# Designing a minibinder for a TolB N-terminal domain-containing protein

A helical tyrosine, surrounded by aspartates and a few nonpolar side chains, marked the binding site on this TolB N-terminal domain-containing protein from the Bacteroidota/Chlorobiota group. The starting binder had 70 residues, with an acidic tail followed by three helices. All structures were computer models, and every effect on binding was predicted from them rather than measured.

Target: MKYRIWAIVIFYFFTQFAYSQIRVAVIPFQNIDGNMDLNIWSYTLQDTIAKALQEQDIEEKHFRIIPQDSIDLIVAESNLDPNNPQYASDMWETIKLLNAERIITGNFDTKANRILLNVYIYDIKTKLYDPVNCAKDIFKTQEKLLESIPFIVKKLLPALKK

Starting binder: QEEEEDEDDDDGFDPEAERQILARRSDPEYMAQVHRDTVAEFIAEGTPRGRYRAQQARRHYQAYLARQAQ

This is the structural model for those sequences.
């Protein structure tokens, strides 16, 4: 009797470890430009990238995107402001509440009537971004910016599957 | 030298377009319309997330108005 209970407990522990996945938070993107006419992009990029990444691993075999509602609520309660010049340093206090292993975010600015967008994936323990799996210097009009989402996903995915 | 580039937008630098962007950002009526459209979009979601984002947009607009009053 005792060994059968132990066998059930041991089997339960093995099933818990056999399904290890990377927990990923996609947070609002920083508006370096600072003009409020672009502020909607902080959230549009967050939402679209999170959705596109999740579509690459629907069964959550390799990674899981933390629900955006949870992220946005904690961001709002912490007064973390993607329009603030200190966003990149301020975000670390907020994101430690998210129980994430990887953070996806970036920044955008305006140059020559286009959006200059950078997308990074950070390790929460080291606070360093992955210099290979990032999407730098995307340069698009607002009308065409979302056409870059497949390219962004292609650059980020390798950091999420191993 | 060939890269995985997103090469759709190569209009080059246009000084007239840049000047028009800066002029619009100095126009209080344009910025008020941007604010109203942004809030309307977030509220239209009909979710707690949309309401929080609308609240943030209102804070940003109030900060803009405060700067204009100086």
């Amino acid at each position: 009797m005792k060994y059968r209970i132990w066998a059930i407990v041991i089997f339960y522990f093995f099933t818990q470890f056999a399904y290890s996945q990377i927990r990923v938070a996609v947070i609002p993107f920083q508006n370096i430009d600072g003009n409020m006419d672009l502020n909607i992009w902080s959230y549009t990029l967050q939402d679209t990238i999170a959705k596109a990444l999740q579509e690459q691993d629907i069964e959550e075999k390799h990674f899981r995107i933390i629900p955006q509602d949870s992220i946005d609520l904690i961001v709002a309660e912490s007064n973390l402001d993607p329009n603030n010049p200190q966003y990149a340093s301020d975000m670390w206090e907020t994101i430690k509440l998210l129980n994430a292993e990887r953070i996806i975010t970036g920044n955008f600015d305006t140059k020559a009537n286009r959006i200059l967008l950078n997308v990074y994936i950070y390790d929460i323990k080291t606070k360093l971004y992955d210099p290979v799996n990032c999407a730098k210097d995307i340069f698009k009009t607002q009308e065409k910016l979302l056409e870059s989402i497949p390219f962004i996903v292609k650059k980020l995915l390798p950091a999420l599957k191993k | 030298q060939e890269e995985e580039e997103d090469e759709d937008d190569d209009d080059g630098f246009d000084p007239e377009a840049e000047r028009q962007i800066l002029a619009r950002r100095s126009d209080p009526e344009y910025m008020a319309q941007v604010h109203r459209d942004t809030v309307a979009e977030f509220i239209a979601e009909g979710t707690p997330r949309g309401r929080y984002r609308a609240q943030q947009a209102r804070r940003h607009y109030q900060a803009y108005l405060a700067r204009q009053a100086q």

Each design made swaps in the parent sequence, the best binder up to that point.

## Design 1

Arginine 49, in the binder's third helix, was changed to serine. It had formed a salt bridge with target Asp47 and rested against Asp72. Judged against the parent sequence, the swap conferred greatly improved predicted binding and was kept. Ser49 hydrogen-bonded to target Asp72. Binder Arg53 already paired with both aspartates, so a small hydrogen-bond donor may have fitted better than a second long cation.

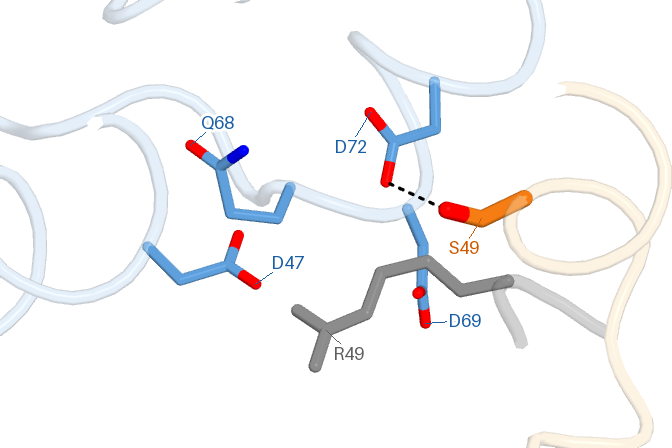
Arginine 49 to serine near target Asp47 and Asp72, with the old side chain gray, the new one orange and target residues blue. The close-ups each come from a single predicted structure, whose polar contacts are dashed; only those that persist from model to model count as bonds in the text.

## Design 2

In the second helix, methionine 31 became isoleucine and phenylalanine 42 became leucine. They had covered target Met36 and the Ile40–Tyr43 pair, respectively. Following these swaps, the binder was predicted to bind more weakly, and both were dropped. The pose shifted and neither new residue held a steady contact, suggesting that the two nonpolar contacts had together helped seat the helix.

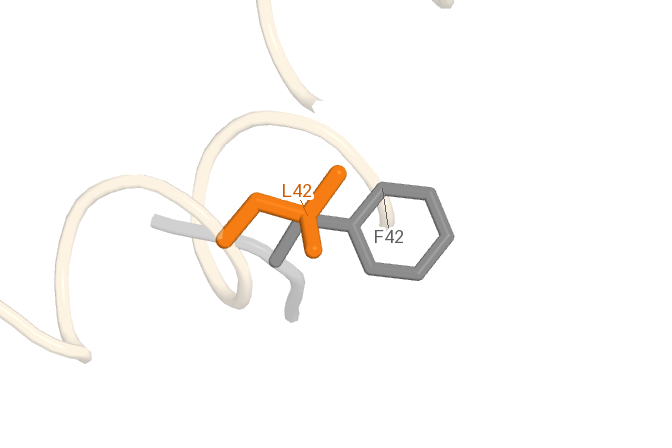
Phenylalanine 42 to leucine, with the old binder overlaid on the new pose and no target residue close enough to draw.

## Design 3

Phenylalanine 42 to leucine was paired with arginine 67 to lysine. Phe42 had lain on target Ile40 and Tyr43, while Arg67 had no stable partner. Predicted binding strength seemed level with the parent sequence, which was retained. Leu42 reached only Ile40, Lys67 stayed free, and binder Ser49 gained a hydrogen bond to the backbone of target Gln68. The aromatic ring appeared dispensable in this setting.

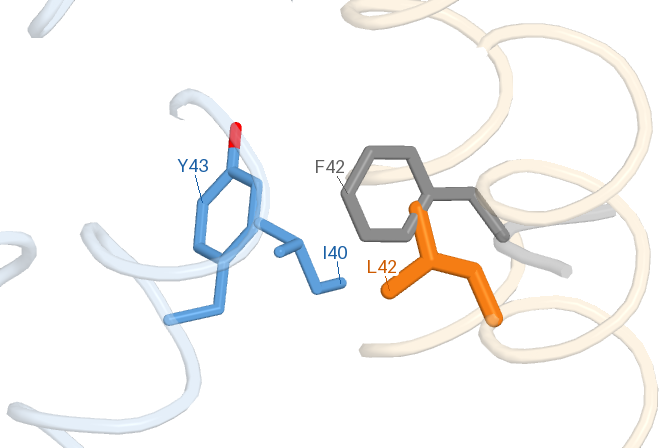
Phenylalanine 42 to leucine beside target Ile40 and Tyr43.

## Design 4

This design changed glutamate 5 to aspartate, glutamate 18 to serine and arginine 53 to glutamine. Glu5 had grazed target Phe151, and Glu18 Ala112 and Asn113. Arg53 had leaned on target Tyr43 and formed salt bridges with Asp47 and Asp72. The models suggested a far less potent binder, and it was discarded. No reliable pose emerged. Losing the charge at 53 was the likeliest cause, though that swap was not isolated.

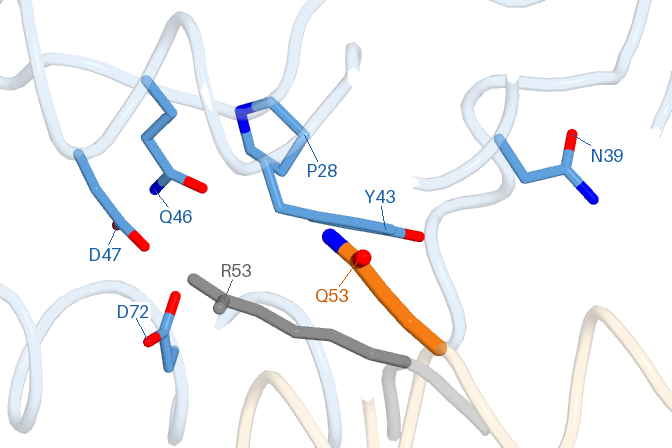
Arginine 53 to glutamine, overlaid on the earlier pose near target Tyr43, Asp47 and Asp72.

## Design 5

Glutamate 5, which brushed target Phe151, became aspartate, and tyrosine 61, which sat against target Met36, became phenylalanine. Predicted binding diminished, so the parent sequence stood. Asp5 made no lasting contact, Phe61 still met Met36, and binder Met31 added contact with target Asp37. These small changes did not explain the decline.

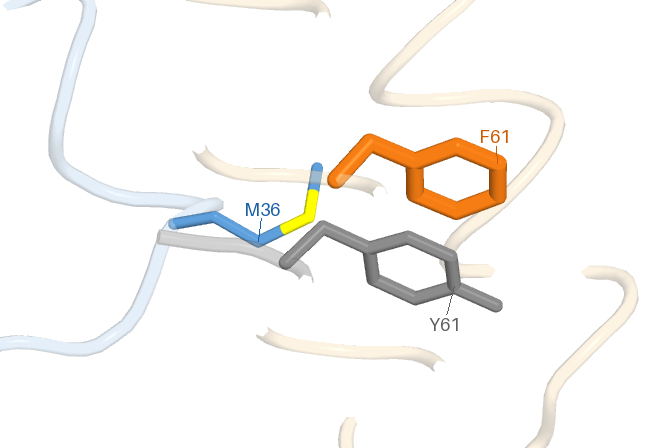
Tyrosine 61 to phenylalanine beside target Met36.

## Design 6

The swaps were aspartate 11 to tryptophan, aspartate 14 to asparagine and tyrosine 52 to tryptophan. Asp11 had skimmed target Arg114, Asp14 had been free, and Tyr52 had rested on target Ala76. Against the parent sequence, they conferred diminished computed binding and were rejected. Trp11 lay on target Arg114, and Trp52 spread over Tyr43, Val75 and Ala76. The added bulk or the loss of negative charge may have cost more than the wider contact returned.

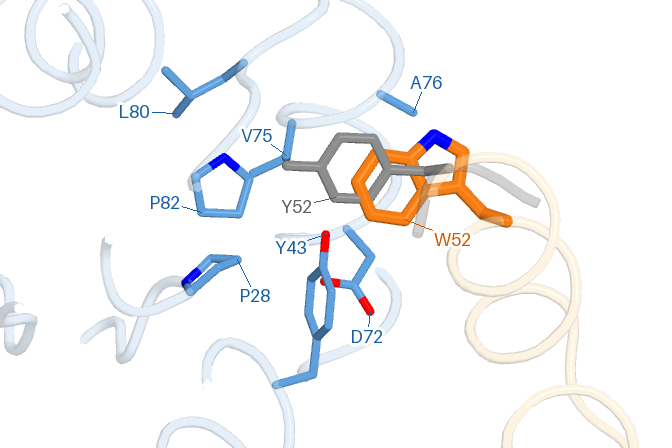
Tyrosine 52 to tryptophan near target Tyr43, Val75 and Ala76.

## Design 7

Glutamate 7, a tail residue in slight contact with target Phe139 and Lys140, became leucine. Following the swap, the binder was expected to bind about as strongly as before, and it was not adopted. Leu7 nestled against target Ile138 and Phe151 and made a backbone hydrogen bond with Phe139. The cost of ordering a flexible tail may have offset these gains.

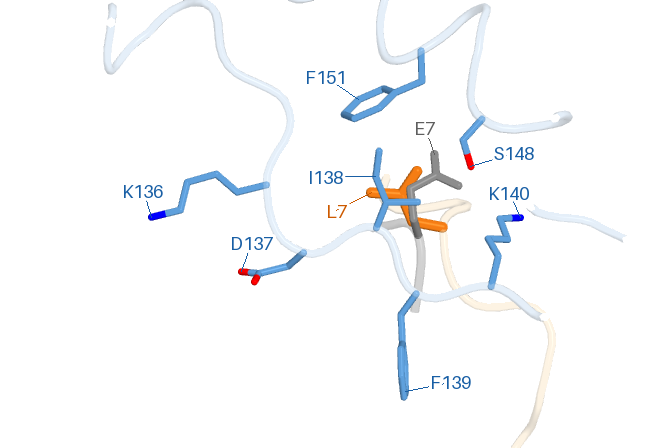
Glutamate 7 to leucine near target Ile138, Phe139 and Phe151.

## Design 8

Threonine 38, in the second helix and without a steady target partner, became aspartate. Modelled binding seemed stronger than for the parent sequence, and the swap was carried forward. Asp38 lay against target Ile40. A carboxylate is an unlikely partner for isoleucine, so this contact offered little explanation.

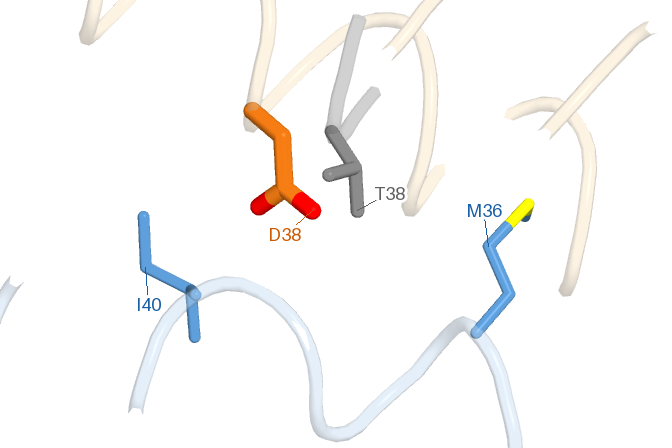
Threonine 38 to aspartate near target Met36 and Ile40.

## Design 9

Aspartate 10 became glutamate and glutamine 56 became valine. Asp10 had formed a salt bridge with target Arg114, and Gln56 had lightly touched target Tyr43 and the Leu80–Pro82 loop. The pair was predicted to make the binder less potent and was set aside. Glu10 lost the bridge, though binder Asp9 took it up, and Val56 made only glancing contact. Binder Pro48 and Ser49 lost contacts with target Asp69, hinting that the start of the third helix had loosened.

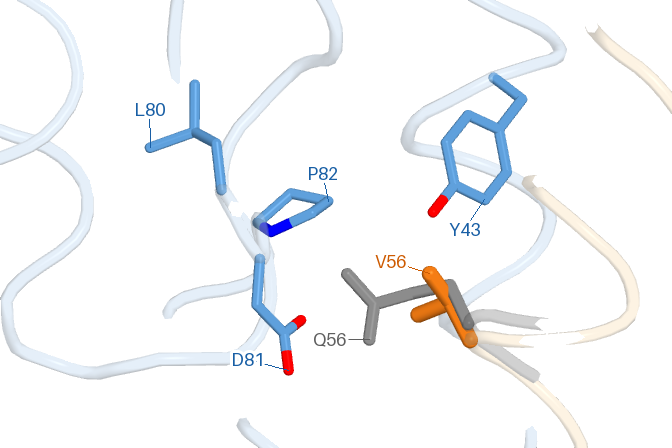
Glutamine 56 to valine near target Tyr43, Leu80, Asp81 and Pro82.

## Design 10

Methionine 31 to isoleucine was combined with histidine 60 to glutamine. Met31 had touched target Met36 and Asp37. His60 had hydrogen-bonded to target Asn39 and Asp81 and rested on Asn83. Predicted binding was enhanced, and both swaps joined the parent sequence. Ile31 held on to Met36, Gln60 hydrogen-bonded to Asp81 and Asn83, and binder Tyr30 gained a hydrogen bond to target Asp37. A flexible amide plausibly suited the polar loop, but the credit could not be divided.

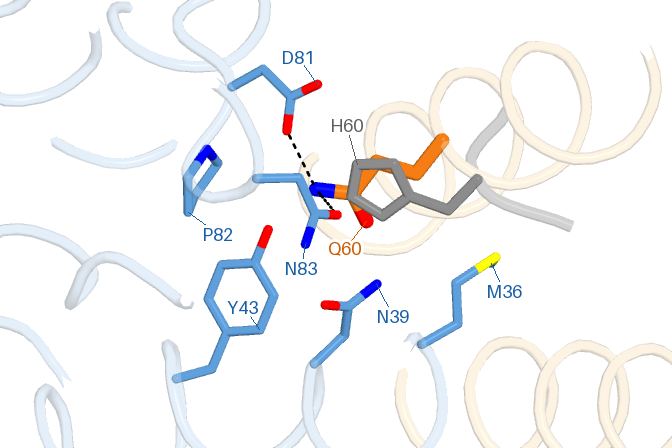
Histidine 60 to glutamine near target Asn39, Asp81 and Asn83.

## Design 11

Glutamine 1 became glutamate, aspartate 9 asparagine and tyrosine 30 phenylalanine. Gln1 had been free, Asp9 had hydrogen-bonded to target Arg114, Phe139 and Thr141, largely through backbone atoms, and Tyr30 to target Asp37. Judged against the parent sequence, the swaps conferred greatly diminished predicted binding and were discarded. The binder took a different pose, with no steady contact from any of the three. Removing the tyrosine hydroxyl, the aspartate charge or both may have unseated it.

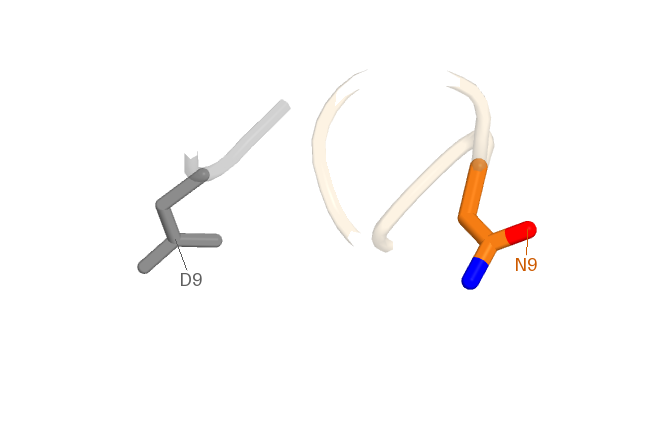
Aspartate 9 to asparagine, with the old binder overlaid on the new pose and no target residue within drawing range.

## Design 12

Glutamine 56, which touched target Ala76 and hydrogen-bonded to the backbone of Leu80, became isoleucine. Afterwards the binder was computed to bind about as strongly as before, and the parent sequence stayed. Ile56 covered target Val75 and Ala76, while binder Ser49 lost hydrogen bonds to target Gln68 and Asp69. Nonpolar contact seemed to have been traded evenly for polar contact.

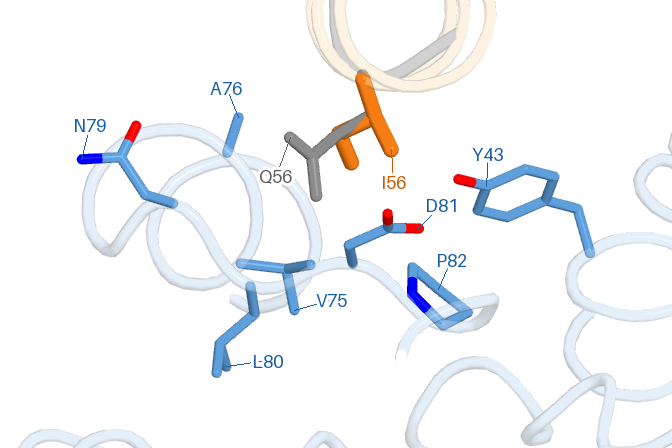
Glutamine 56 to isoleucine near target Val75, Ala76 and Leu80.

## Design 13

Phenylalanine 13, resting on target Ala112 from the end of the tail, became methionine. Predicted binding strength seemed level with the parent sequence, so the swap was left out. Met13 settled on target Asn113, and binder Asp10 formed a salt bridge with target Arg114. This peripheral spot apparently accepted either nonpolar side chain.

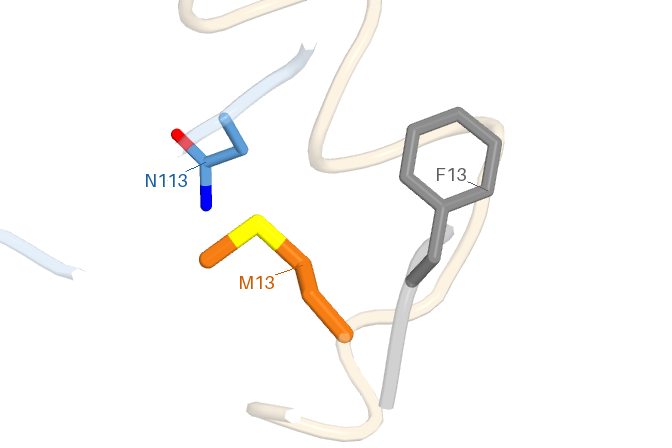
Phenylalanine 13 to methionine near target Asn113, with the old binder overlaid on the new pose.

## Design 14

The swaps were isoleucine 21 to glutamate, tyrosine 52 to serine and glutamine 56 to isoleucine. Ile21, in the first helix, had touched target Asn113. Tyr52 had covered target Asp72, Leu73 and Ala76, and Gln56 had met Ala76 and the Leu80 backbone. The models suggested a more potent binder, and all three were kept.

Glu21 only grazed Asn113, Ser52 sat against Asp72, and Ile56 covered Val75 and Ala76. Binder Asp6 lost its hold on target Lys140, Ser148 and Phe151. Since Ile56 alone had been neutral, the gain probably needed at least one of the other swaps. A small residue at 52 may have let the helices fit together better.

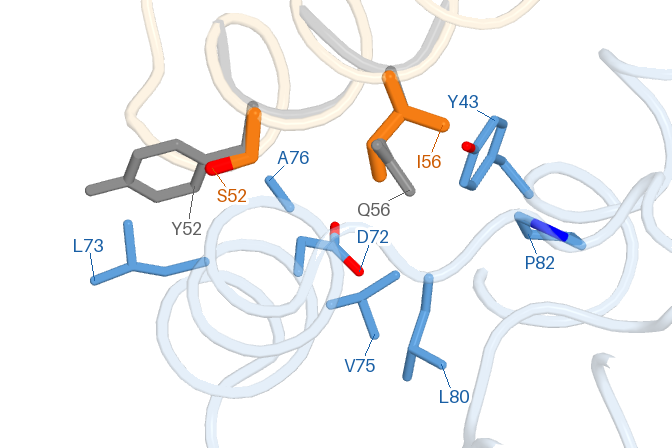
Glutamine 56 to isoleucine and tyrosine 52 to serine near target Asp72, Val75 and Ala76.

## Design 15

Glutamate 5, which only brushed target Lys140, Glu147, Ser148 and Phe151, became glycine. Predicted binding was preserved, and the parent sequence was retained. Gly5 had no stable contact, suggesting that this tail side chain had contributed little.

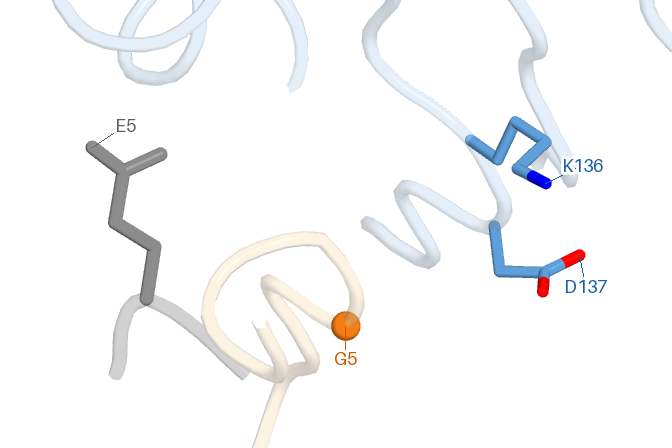
Glutamate 5 to glycine near target Lys136 and Asp137, with the old binder overlaid on the new pose.

## Design 16

Arginine 53 became phenylalanine and glutamine 55 became leucine. Arg53 had touched target Tyr43, hydrogen-bonded to Gln46 and paired with Asp47 and Asp72, whereas Gln55 had merely skimmed target Ala76. Relative to the parent sequence, the swaps conferred greatly diminished predicted binding and were rejected. No dependable pose was found. As in design 4, an uncharged residue at 53 could not pair with the aspartates, which again pointed to the arginine without isolating it.

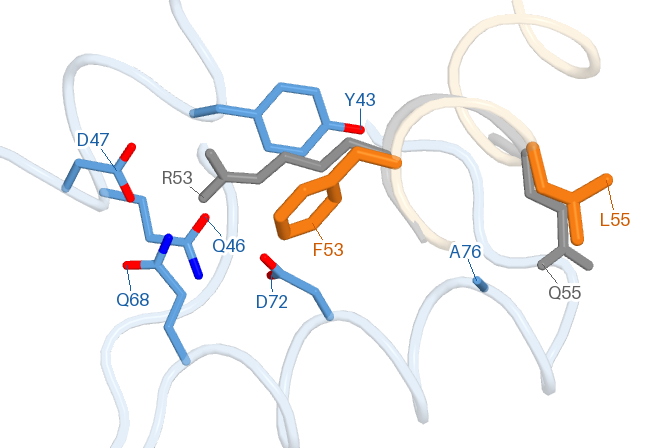
Arginine 53 to phenylalanine and glutamine 55 to leucine, overlaid on the earlier pose near target Asp47, Asp72 and Ala76.

## Design 17

Glutamate 41, in faint contact with target Ile40 from the second helix, became glutamine. Following the swap, the binder was expected to bind about as strongly as before, and it was not kept. Gln41 touched Ile40 just as lightly, so the charge seemed unimportant there.

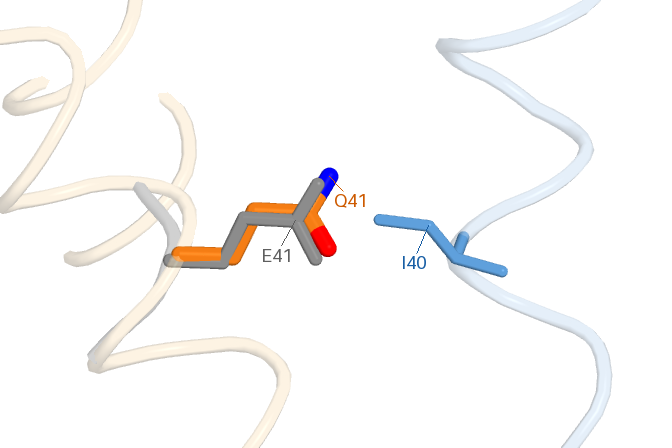
Glutamate 41 to glutamine beside target Ile40.

## Design 18

Aspartate 9 and arginine 25 both became tyrosine. Asp9 had by now only grazed target Arg114. Arg25, in the first helix, had formed salt bridges with target Asp33 and Asp37 and contacted Asn35. Modelled binding seemed weaker than for the parent sequence, and both swaps were dropped. Tyr9 found no steady partner, and Tyr25 hydrogen-bonded to Asn35 but lost both bridges, the likelier source of the decline.

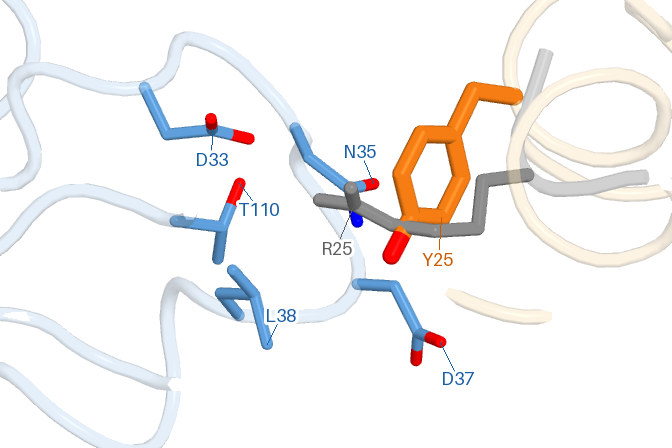
Arginine 25 to tyrosine near target Asp33, Asn35 and Asp37.

## Design 19

Glutamate 18, marginally touching target Ala112 and Asn113, became arginine, and isoleucine 56, lying on target Val75 and Ala76, became tryptophan. The pair was predicted to make the binder far less potent and was discarded. Arg18 reached target Asp33 and Thr110, and Trp56 met Tyr43, Ala76 and Pro82. However, binder Arg25, Ser49 and Gln60 lost contacts with target Asn35, Asp69 and Asn39, respectively. The larger side chains may have displaced the helices.

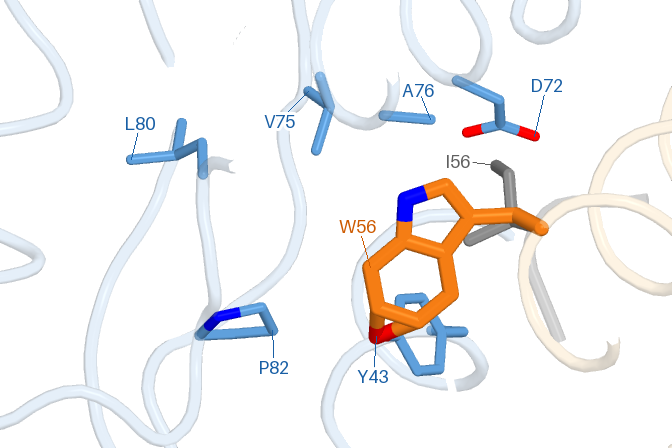
Isoleucine 56 to tryptophan near target Tyr43, Ala76 and Pro82, with the old binder overlaid on the new pose.

## The final binder

Design 14 was the best overall, with a confidently modelled interface and far stronger predicted binding than the starting binder. It carried Glu21, Ile31, Asp38, Ser49, Ser52, Ile56 and Gln60.

Final binder: QEEEEDEDDDDGFDPEAERQELARRSDPEYIAQVHRDDVAEFIAEGTPSGRSRAQIARRQYQAYLARQAQ

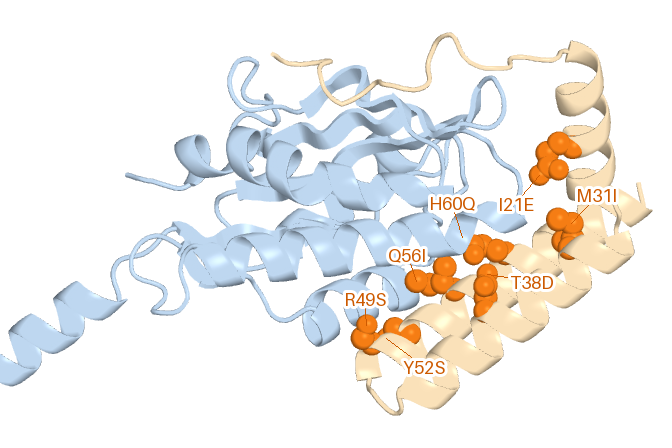
The final complex, with the target pale blue, the binder pale orange and side chains that differ from the start as orange spheres.

## What the target wants

The predictions favored a binder that met the target's aspartates with well-placed arginines and hydrogen-bond donors. Binder Arg53 paired with target Asp47 and Asp72, and binder Arg25 with target Asp33 and Asp37. Binder Tyr30 also hydrogen-bonded to target Asp37, and binder Gln60 to target Asn39 and Asp81. Beside target Asp72, small serines were favored at binder positions 49 and 52, most clearly at 49.

Nonpolar contacts completed the modelled interface. Binder Ile31, Tyr61 and Tyr64 covered target Met36, binder Phe42 lay on target Ile40 and Tyr43, and binder Ile56 on target Val75 and Ala76. Aspartate was favored at binder position 38, for unclear reasons.

The predictions argued against removing the charges at binder positions 25 and 53 or the hydroxyl at 30, and against tryptophan at 52 or 56, although each was tried only alongside other swaps. Single swaps in the tail made little predicted difference, even when they added contacts.